User: The target is the phosphonate C-P lyase system protein PhnH from an unclassified Enterococcus.

Target sequence: MIHETQQVFRTLVHLNSYVGERGQLEELQATEPITSGIYLLAATLLDQEVSFSTLGIDAAKEAYIQQEFRSYPTTVSDADFIFVGAAALDEKIVELRQAKIGDLIDPQKSATIIVELDSLSTEGIHYQIEGPGINDQKNIELPAQLTELLRVRKELNREYPLGVDLILIDKQLVIMCIPRTTLIKEVA

Starting nanobody, numbered sequentially along the chain: QVQLQESGGGLVQAGGSLRLSCAASEHTSSIKALGWFRQAPGKEREFVAAILRRVGDTYYADSVKGRFTISRDNAKRTQYLQMSSLKPEDTAVYYCAASRKIFIISPEEYYDYWGQGTQVTVSS

Folding the sequences together gives this model.
């Protein structure tokens, strides 16, 4: 576990330094009742000094995360980390409007949102991204499953450098990060 | 509140070396990354190097890879930037910084604490 979480941590640092790249995590066994992806990210990010919330993840799984990683469950509005199950990517995603975005004193007190989805394929809706970790601008494709999430993110990240950071992970443990400092434009 | 203070800047000939130091006023378990940024006249402040406090992994901007080495001494609450093979393009004010974020290290917007800066001038 220590070596696995160190590798996940290094992957996250890389993906936030090279925005738009995809990474691959190695699957863990025996992570039930939660997915290997949620398990790996929770084991890496959560501890007794941070709080978390879940969206589209049932109460038994939330209780498992609390006990396994010794982190404090709280509301979406107060959480440092928000785990979003794939089932929430439609109607429930609007609840993320309450997520912490930081403030003028501590912009870094923003939420990091960990989003589970079915697949991070190269086929999808075309976006252009700019910002730290991107040379000039870059074109990426993101699955249509993320459309509502990205609309909510645009609202949250309206006033730079406030907003939320995203970690996207699919069922095959393909992973991508979108920091709050990344500007995302729909391609006309 | 953590205060950072740089030292070791100055004038050096191209090809030379300098070692910058940055001392913190107190320990804090909340700091996850230590970094260096620089700002040349008329340019935006840019990332130079970072070190993860817990695991010790290091990260460098492409322009300084192989020439600069970041390190830290947690017992002394000090971080260092060893600069070698200096070029006139390295002339800048160098800032040390510290971040409470675990894994986002290159954008300056993720750094909470900043030093006052120290001038490094590399003559041709």
């Amino acid at each position: 576990m220590i070596h696995e979480t160190q590798q996940v941590f290094r992957t996250l640092v890389h993906l936030n330094s090279y925005v738009g790249e995809r990474g691959q995590l190695e699957e863990l066994q025996a992570t039930e009742p939660i997915t290997s992806g949620i398990y790996l990210l929770a084991a890496t990010l959560l501890d007794q000094e941070v709080s978390f919330s879940t969206l589209g993840i049932d109460a038994a799984k939330e209780a498992y995360i609390q006990q396994e990683f010794r982190s404090y469950p709280t509301t979406v509005s107060d959480a440092d980390f928000i785990f979003v199950g794939a089932a929430a990517l439609d109607e429930k995603i609007v609840e993320l409007r309450q997520a912490k975005i930081g403030d003028l004193i501590d912009p870094q007190k923003s939420a990091t949102i960990i989003v589970e989805l079915d697949s991070l394929s190269t086929e999808g809706i075309h976006y252009q991204i700019e910002g730290p970790g991107i040379n000039d601008q870059k074109n990426i494709e993101l699955p249509a499953q993320l459309t509502e999430l990205l609309r909510v993110r645009k609202e949250l990240n309206r006033e730079y450098p406030l907003g939320v950071d995203l970690i996207l992970i699919d069922k095959q443990l393909v992973i991508m990060c979108i920091p709050r400092t990344t500007l995302i434009k729909e391609v006309a | 509140q953590v205060q950072l203070q740089e030292s070791g800047g100055g004038l050096v000939q191209a090809g030379g070396s300098l070692r910058l130091s940055c001392a913190a006023s107190e320990h804090t378990s909340s700091i996850k990354a230590l970094g260096w940024f620089r700002q040349a006249p008329g340019k935006e402040r840019e990332f130079v190097a970072a070190i993860l406090r817990r695991v010790g992994d290091t990260y460098y901007a492409d322009s300084v890879k192989g020439r600069f080495t970041i390190s830290r001494d947690n017992a002394k609450r000090t971080q260092y930037l060893q600069m070698s093979s200096l070029k006139p393009e390295d002339t800048a004010v160098y800032y040390c910084a510290a971040s409470r974020k675990i894994f986002i290290i290159s954008p300056e917007e993720y750094y909470d604490y900043w030093g006052q800066g120290t001038q490094v001038t590399v003559s041709s």

Model: All structures and changes in binding here come from prediction, not measurement.

User: What happens with asparagine in place of the nanobody's Lys32, glycine in place of Arg54 and phenylalanine in place of Tyr111?

Model: Lys32 grazes target Glu49, Tyr111 grazes target Gln108, and Arg54 has no lasting contact. Predicted affinity decreases sharply, so the starting design remains the parent. The variant has no reliable pose, and such faint contacts don't explain the loss.

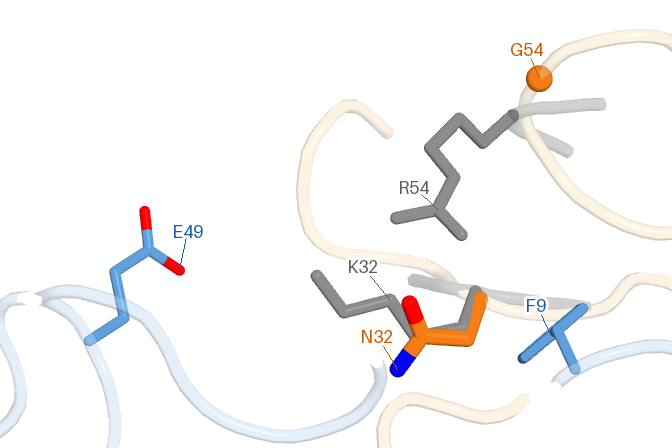
Asn32 and Gly54 overlaid on the parent's pose with target Phe9 and Glu49, showing old side chains in gray, new ones in orange and the target in blue. Throughout, dashed lines are the polar contacts of just the one model drawn; the text counts only contacts that most of the models share.

User: What about lysine in place of Ser29, serine in place of Phe103 and glutamine in place of Ser106?

Model: Ser29 and Ser106 only brush target Glu49 and Ser17, respectively. Phe103, in CDR3, lies against target Leu12, Val13, Asn16, Leu45, Thr112 and Ile167. This variant is a poorer predicted binder, and its placement is uncertain. A small polar serine probably cannot cover that largely hydrophobic patch, though the other mutations may contribute.

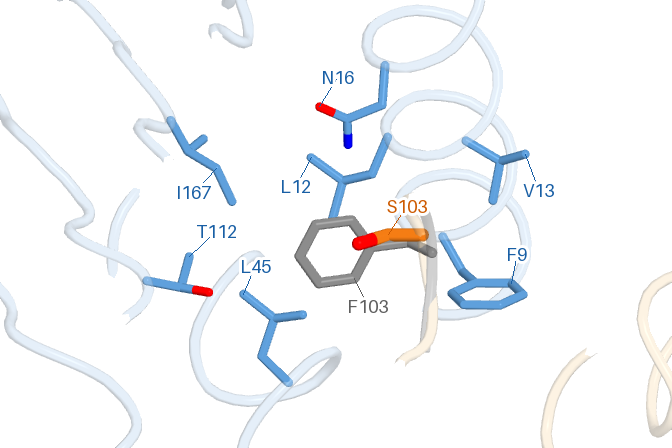
Serine in place of Phe103, with target Leu12, Val13, Leu45 and Ile167.

User: And phenylalanine in place of Leu52, leucine in place of Ile102 and aspartate in place of Tyr110?

Model: Leu52 and Ile102 both rest on target Phe9. Tyr110 lies against target Asp165 and Arg180, hydrogen-bonding to the former and to the latter's backbone. The variant comes out behind in the prediction, without a dependable pose. One possible cause is that Asp110 brings a negative charge toward target Asp165.

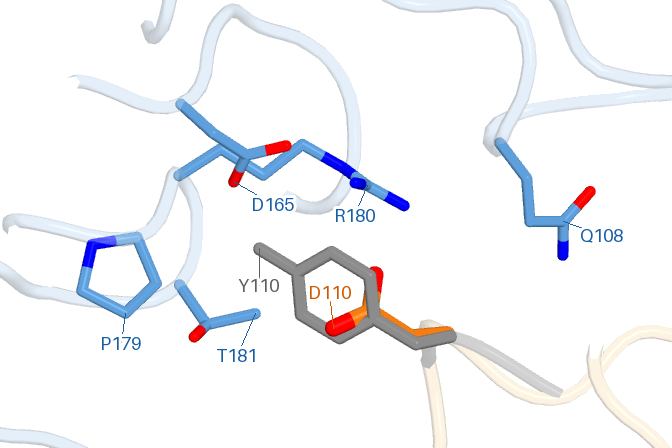
Aspartate in place of Tyr110, overlaid on the parent's pose with target Asp165 and Arg180.

User: Suppose we put glutamate in place of Val55, glycine in place of Lys101 and valine in place of Ile104.

Model: Val55, in CDR2, hardly reaches target Gln6. In CDR3, Lys101 hydrogen-bonds to target Thr112 and forms a salt bridge with Asp165, while Ile104 touches target Asn16 and Asp165. Predicted affinity increases, and this becomes the parent.

The pose shifts. Glu55 lies along target Gln6, Phe9 and Arg10, Gly101 skims Phe9, and Val104 meets Val13. Lys32 gains target Phe9 and Ile102 gains Leu12. Phe103 leaves target Leu12 and Leu45 and picks up Asp165, while Glu109 stops packing against target Tyr160. The new fit along the target's first helix may outweigh the lost salt bridge, but no mutation can be credited alone.

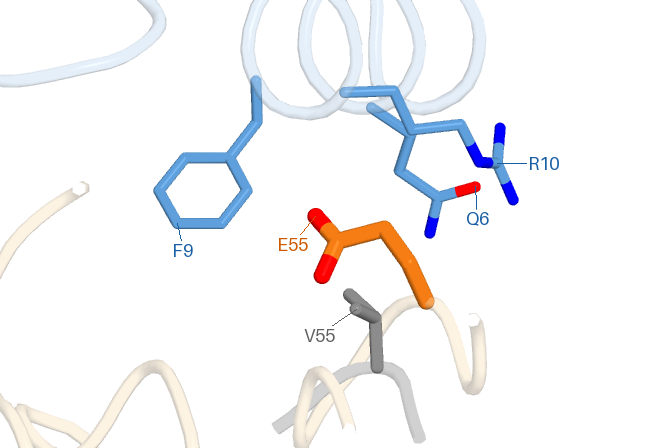
Glutamate in place of Val55, with target Gln6, Phe9 and Arg10.

User: How does that parent take tyrosine in place of Gly101, leucine in place of Ile105 and arginine in place of Tyr110?

Model: Gly101 skims target Phe9, and Ile105 sits on target Ser17. Tyr110 still makes both hydrogen bonds and touches target Arg180 and Thr181. The variant is predicted to bind much more weakly and cannot be placed with confidence. Losing Tyr110's ring and hydroxyl may matter, as may crowding at 101.

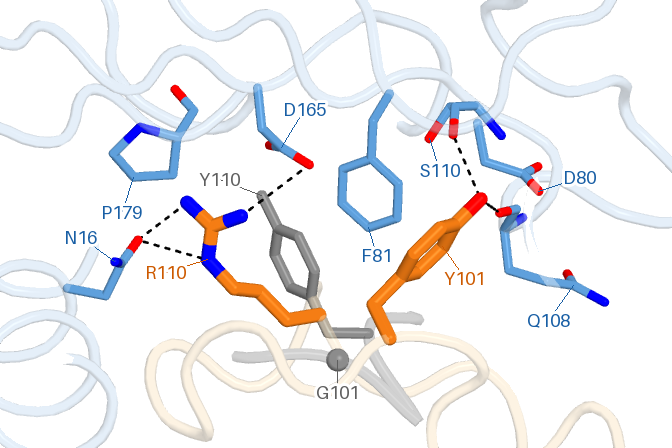
Arg110 and Tyr101, with target Asn16, Gln108, Asp165 and Pro179.

User: What does a round with tyrosine in place of Thr28, glycine in place of Glu55 and tyrosine in place of Phe103 give?

Model: Thr28 brushes target Glu49, Glu55 spans target Gln6, Phe9 and Arg10, and Phe103 now contacts target Asn16, Asp165 and Pro179. The result is a far poorer predicted binder with no settled pose. Glycine has no side chain to lay along the helix, making it a plausible culprit.

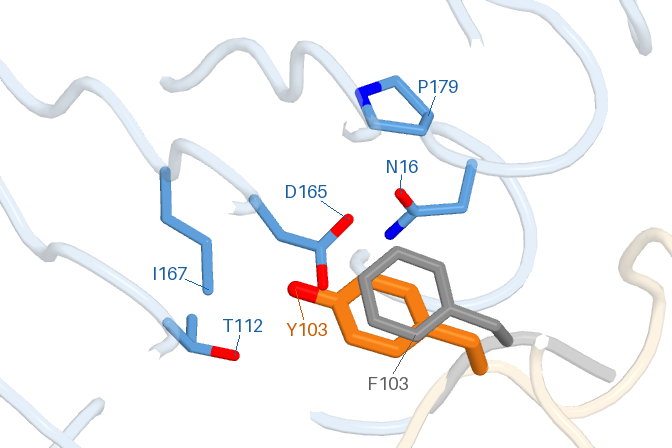
Tyrosine in place of Phe103, with target Asn16, Asp165 and Pro179.

User: And serine in place of Glu55, proline in place of Phe103 and glycine in place of Tyr111?

Model: Glu55 and Phe103 have those same partners, and Tyr111 grazes target Gln108. Predicted affinity decreases steeply, and no trustworthy pose emerges. Two well-placed side chains shrink at once, and proline and glycine could also reshape CDR3.

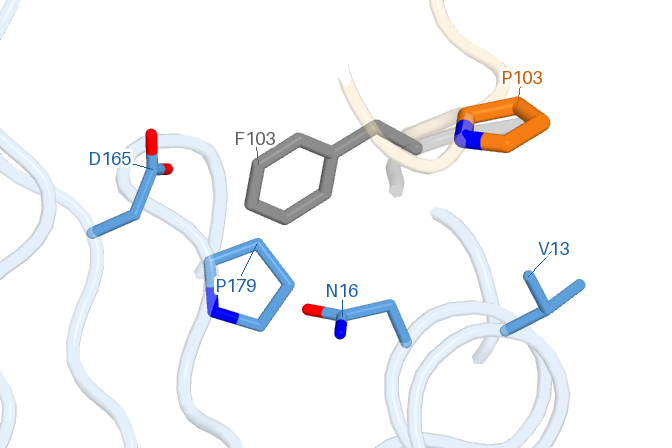
Proline in place of Phe103, overlaid on the parent's pose with target Asn16, Asp165 and Pro179.

User: What about just valine in place of Leu52?

Model: Leu52, in CDR2, nestles against target Phe9 and Val13. The variant comes out far behind in the prediction, with its position unresolved. Valine is also hydrophobic, but shorter and branched nearer the backbone, so leucine's reach and shape seem to matter.

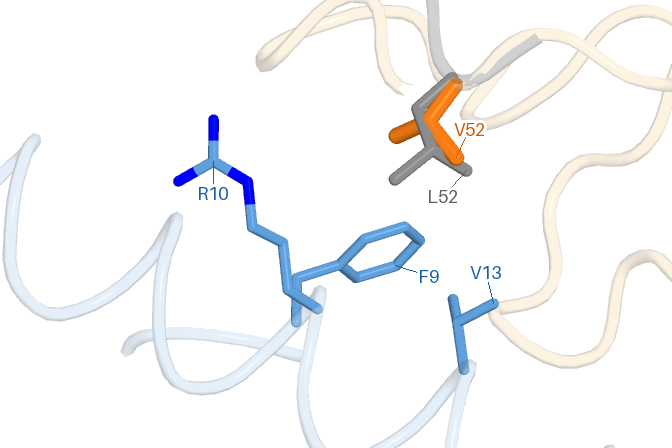
Valine in place of Leu52, overlaid on the parent's pose with target Phe9 and Val13.

User: And threonine in place of Glu55, alone?

Model: Glu55 stretches across target Gln6, Phe9 and Arg10. Predicted affinity decreases greatly, and the pose becomes uncertain. This single mutation shows that the parent relies on position 55. Glutamate's length probably helps, and its charge may suit the nearby Arg10.

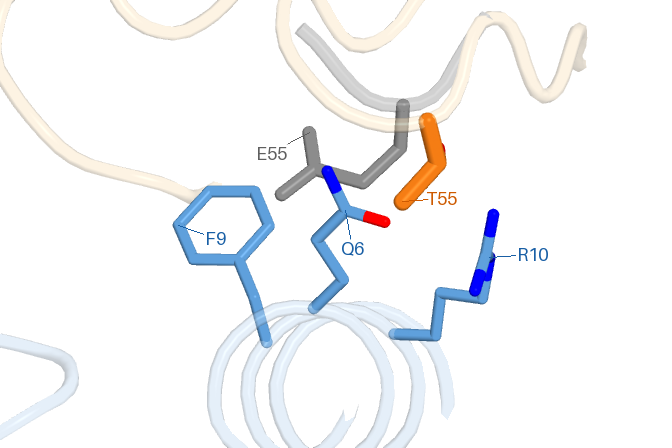
Threonine in place of Glu55, overlaid on the parent's pose with target Gln6, Phe9 and Arg10.

User: How about valine in place of Ile31, lysine in place of Arg54 and glycine in place of Glu55?

Model: Ile31 has no consistent partner, Arg54 now touches target Gln6, and Glu55 covers its three helix residues. The variant is predicted to bind far more weakly and lacks a reliable pose. The first two mutations are conservative, so suspicion falls on losing Glu55.

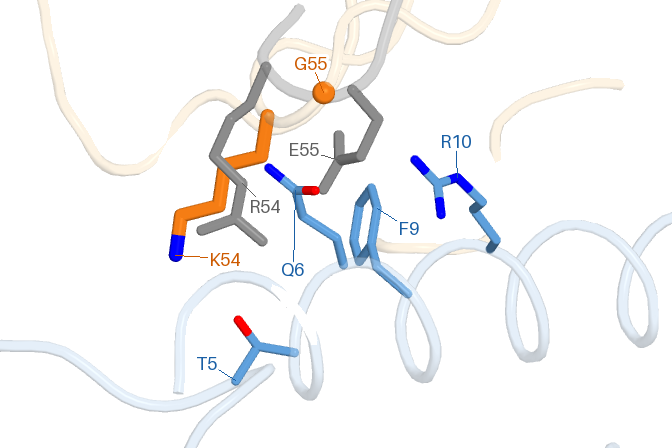
Gly55 and Lys54, with target Gln6, Phe9 and Arg10.

User: What of tryptophan in place of Leu52, methionine in place of Ile102 and glycine in place of the nanobody's Pro107?

Model: Leu52 contacts target Phe9 and Val13, Ile102 contacts target Phe9 and Leu12, and Pro107 rests on target Pro132. This is a much poorer predicted binder, with no clear placement. Tryptophan may be too bulky beside Phe9, and glycine may loosen CDR3.

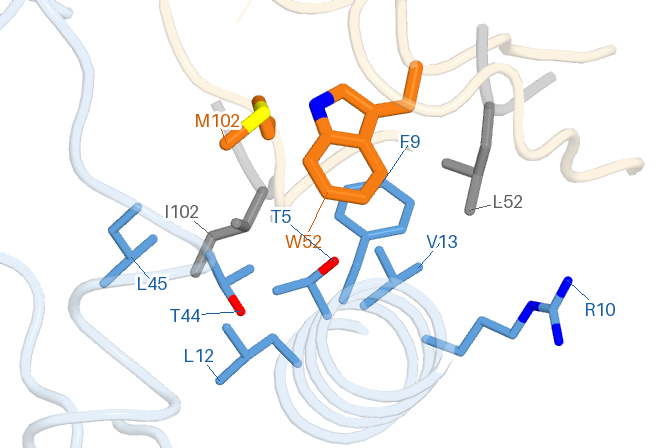
Met102 and Trp52, with target Phe9, Leu12 and Val13.

User: Take glycine in place of Ser30, arginine in place of Glu55 and serine in place of Asp57.

Model: Ser30 hydrogen-bonds to target Glu49. Glu55 and Asp57 both touch target Arg10, Asp57 through a salt bridge. Predicted affinity decreases heavily, leaving the pose in doubt. Removing two acids and adding a positive charge near Arg10 is likely unfavorable.

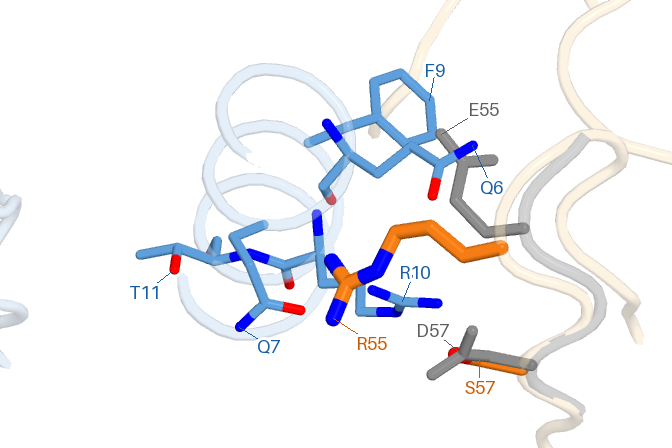
Arg55 and Ser57 overlaid on the parent's pose with target Gln6, Phe9 and Arg10.

User: What happens with tyrosine in place of Phe103, phenylalanine in place of Ile105 and aspartate in place of Tyr110?

Model: Phe103 touches target Asn16, Asp165 and Pro179, and Ile105 touches target Ser17. Tyr110 hydrogen-bonds to target Asp165 and the Arg180 backbone. The variant comes out behind in the prediction.

Tyr103 keeps the old contacts and adds a hydrogen bond to target Asn16, and Phe105 stays on Ser17. Asp110, however, loses both hydrogen bonds and only grazes Arg180, which makes it the likeliest cause.

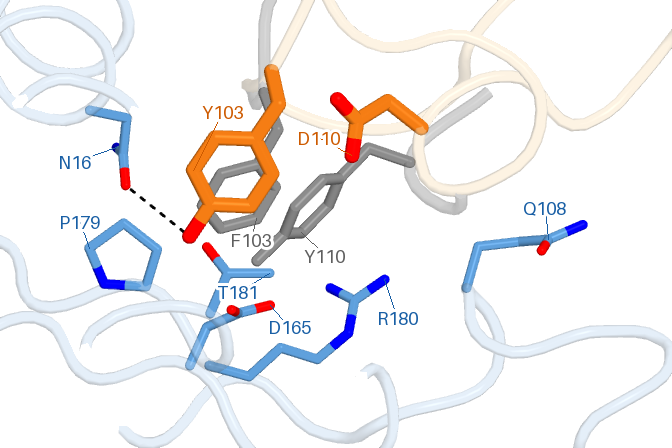
Tyr103 and Asp110, with target Asn16, Asp165 and Arg180.

User: And glycine in place of Glu55, isoleucine in place of Val104 and arginine in place of Pro107?

Model: Glu55 lies along the target helix, Val104 meets target Val13, and the nanobody's Pro107 meets target Pro132. The variant is predicted to bind much more weakly, with no convincing pose. Losing Glu55 could suffice, obscuring what the other two mutations do.

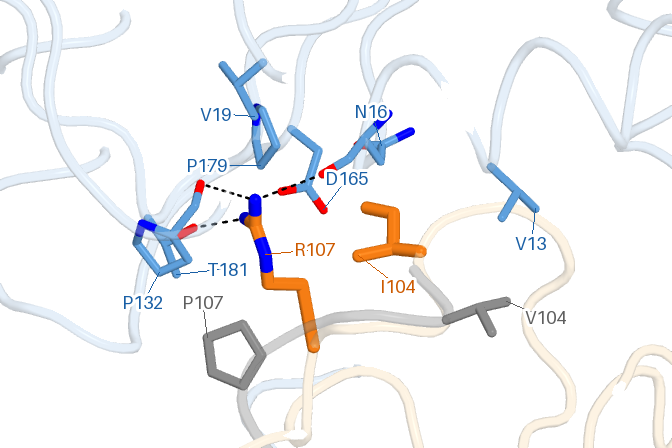
Arg107 and Ile104, with target Val13, Asn16 and Pro132.

User: What about methionine in place of Glu109?

Model: Glu109, in CDR3, touches target Pro107 and Pro161 and hydrogen-bonds to target Tyr160. Predicted affinity increases greatly, making this the new parent.

Met109 packs against all three of those target residues and Arg180. The hydrogen bond to Tyr160 goes, as does Tyr110's bond to the Arg180 backbone. Two prolines and an aromatic ring offer a largely nonpolar surface, which probably suits flexible, hydrophobic methionine better than a carboxylate that must shed water.

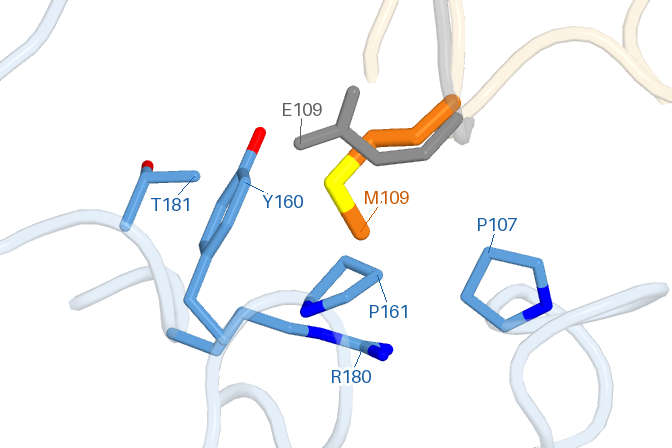
Methionine in place of Glu109, with target Pro107, Tyr160, Pro161 and Arg180.

User: How does this parent fare with glycine in place of Glu55, tyrosine in place of Phe103 and arginine in place of Pro107?

Model: Glu55 still spans target Gln6, Phe9 and Arg10, Phe103 contacts target Asn16, Asp165 and Pro179, and the nanobody's Pro107 touches target Pro132. The variant comes out far behind in the prediction and has no dependable pose. Met109 apparently cannot offset these mutations, of which Gly55 is again a leading suspect.

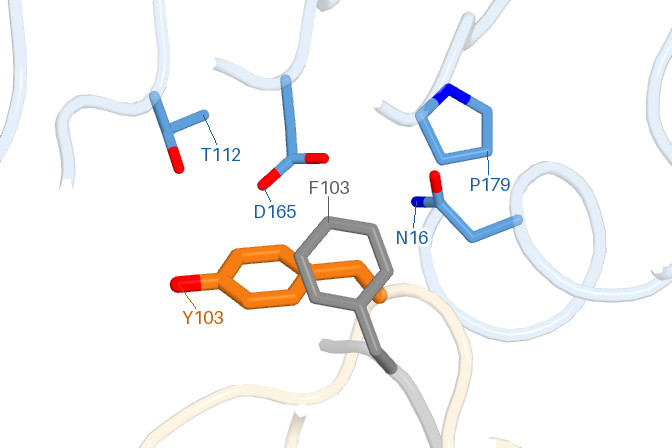
Tyrosine in place of Phe103, overlaid on the parent's pose with target Asn16, Asp165 and Pro179.

User: And aspartate in place of Glu55, asparagine in place of Gly101 and asparagine in place of Tyr110?

Model: Glu55 has the same helix contacts, Gly101 skims target Phe9, and Tyr110 lies against target Asp165 and Arg180, hydrogen-bonding to Asp165. Predicted affinity decreases sharply, and the placement is unreliable. Aspartate keeps the charge at 55 but shortens the reach, and Asn110 lacks the ring. Either could be responsible, as could Asn101.

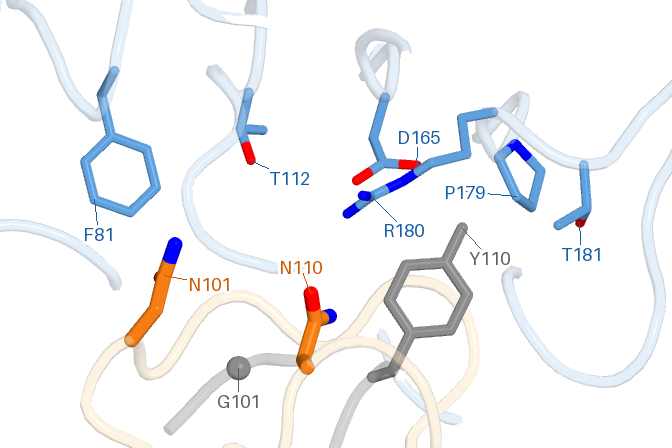
Asn110 and Asn101, with target Asp165, Pro179 and Arg180.

User: Which design is best overall?

Model: The one carrying Glu55, Gly101, Val104 and Met109. It is predicted to bind far more tightly than the starting nanobody, with a confidently modelled interface.

Its sequence: QVQLQESGGGLVQAGGSLRLSCAASEHTSSIKALGWFRQAPGKEREFVAAILRREGDTYYADSVKGRFTISRDNAKRTQYLQMSSLKPEDTAVYYCAASRGIFVISPEMYYDYWGQGTQVTVSS

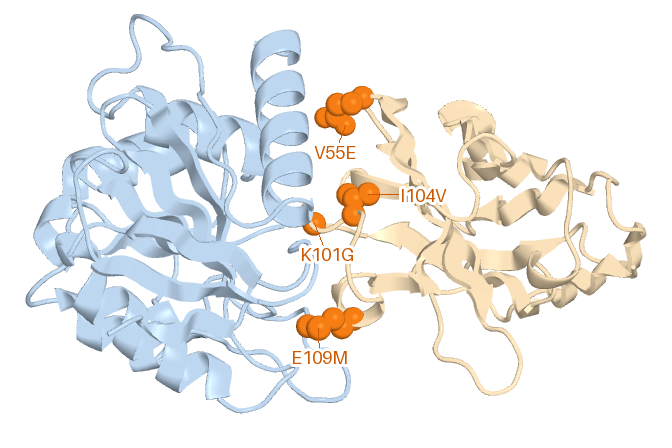
The final complex, with the target in pale blue, the nanobody in pale orange and side chains that differ from the start as orange spheres.

User: What does this target want from a binder?

Model: The predictions favor hydrophobic cover for the target's Phe9, Leu12 and Val13, supplied by the nanobody's Leu52, Tyr59, Ile102 and Val104. Beside target Arg10 they favor acids, with Glu55 lying along the helix and Asp57 forming the salt bridge. Around target Asp165 they favor aromatic rings: Phe103, which also meets Asn16 and Pro179, and Tyr110, which supplies a hydrogen bond. Against target Pro107, Tyr160 and Pro161, they strongly favor nonpolar methionine over glutamate at binder position 109.

Single mutations support the choices at 52, 55 and 109, while the rest are inferred from contacts and combined mutations. The predictions argue against shortening Leu52 or Glu55 and, less certainly, against bulky rings at 52, positive charge near target Arg10, and giving up the aromatic ring at 103 or 110.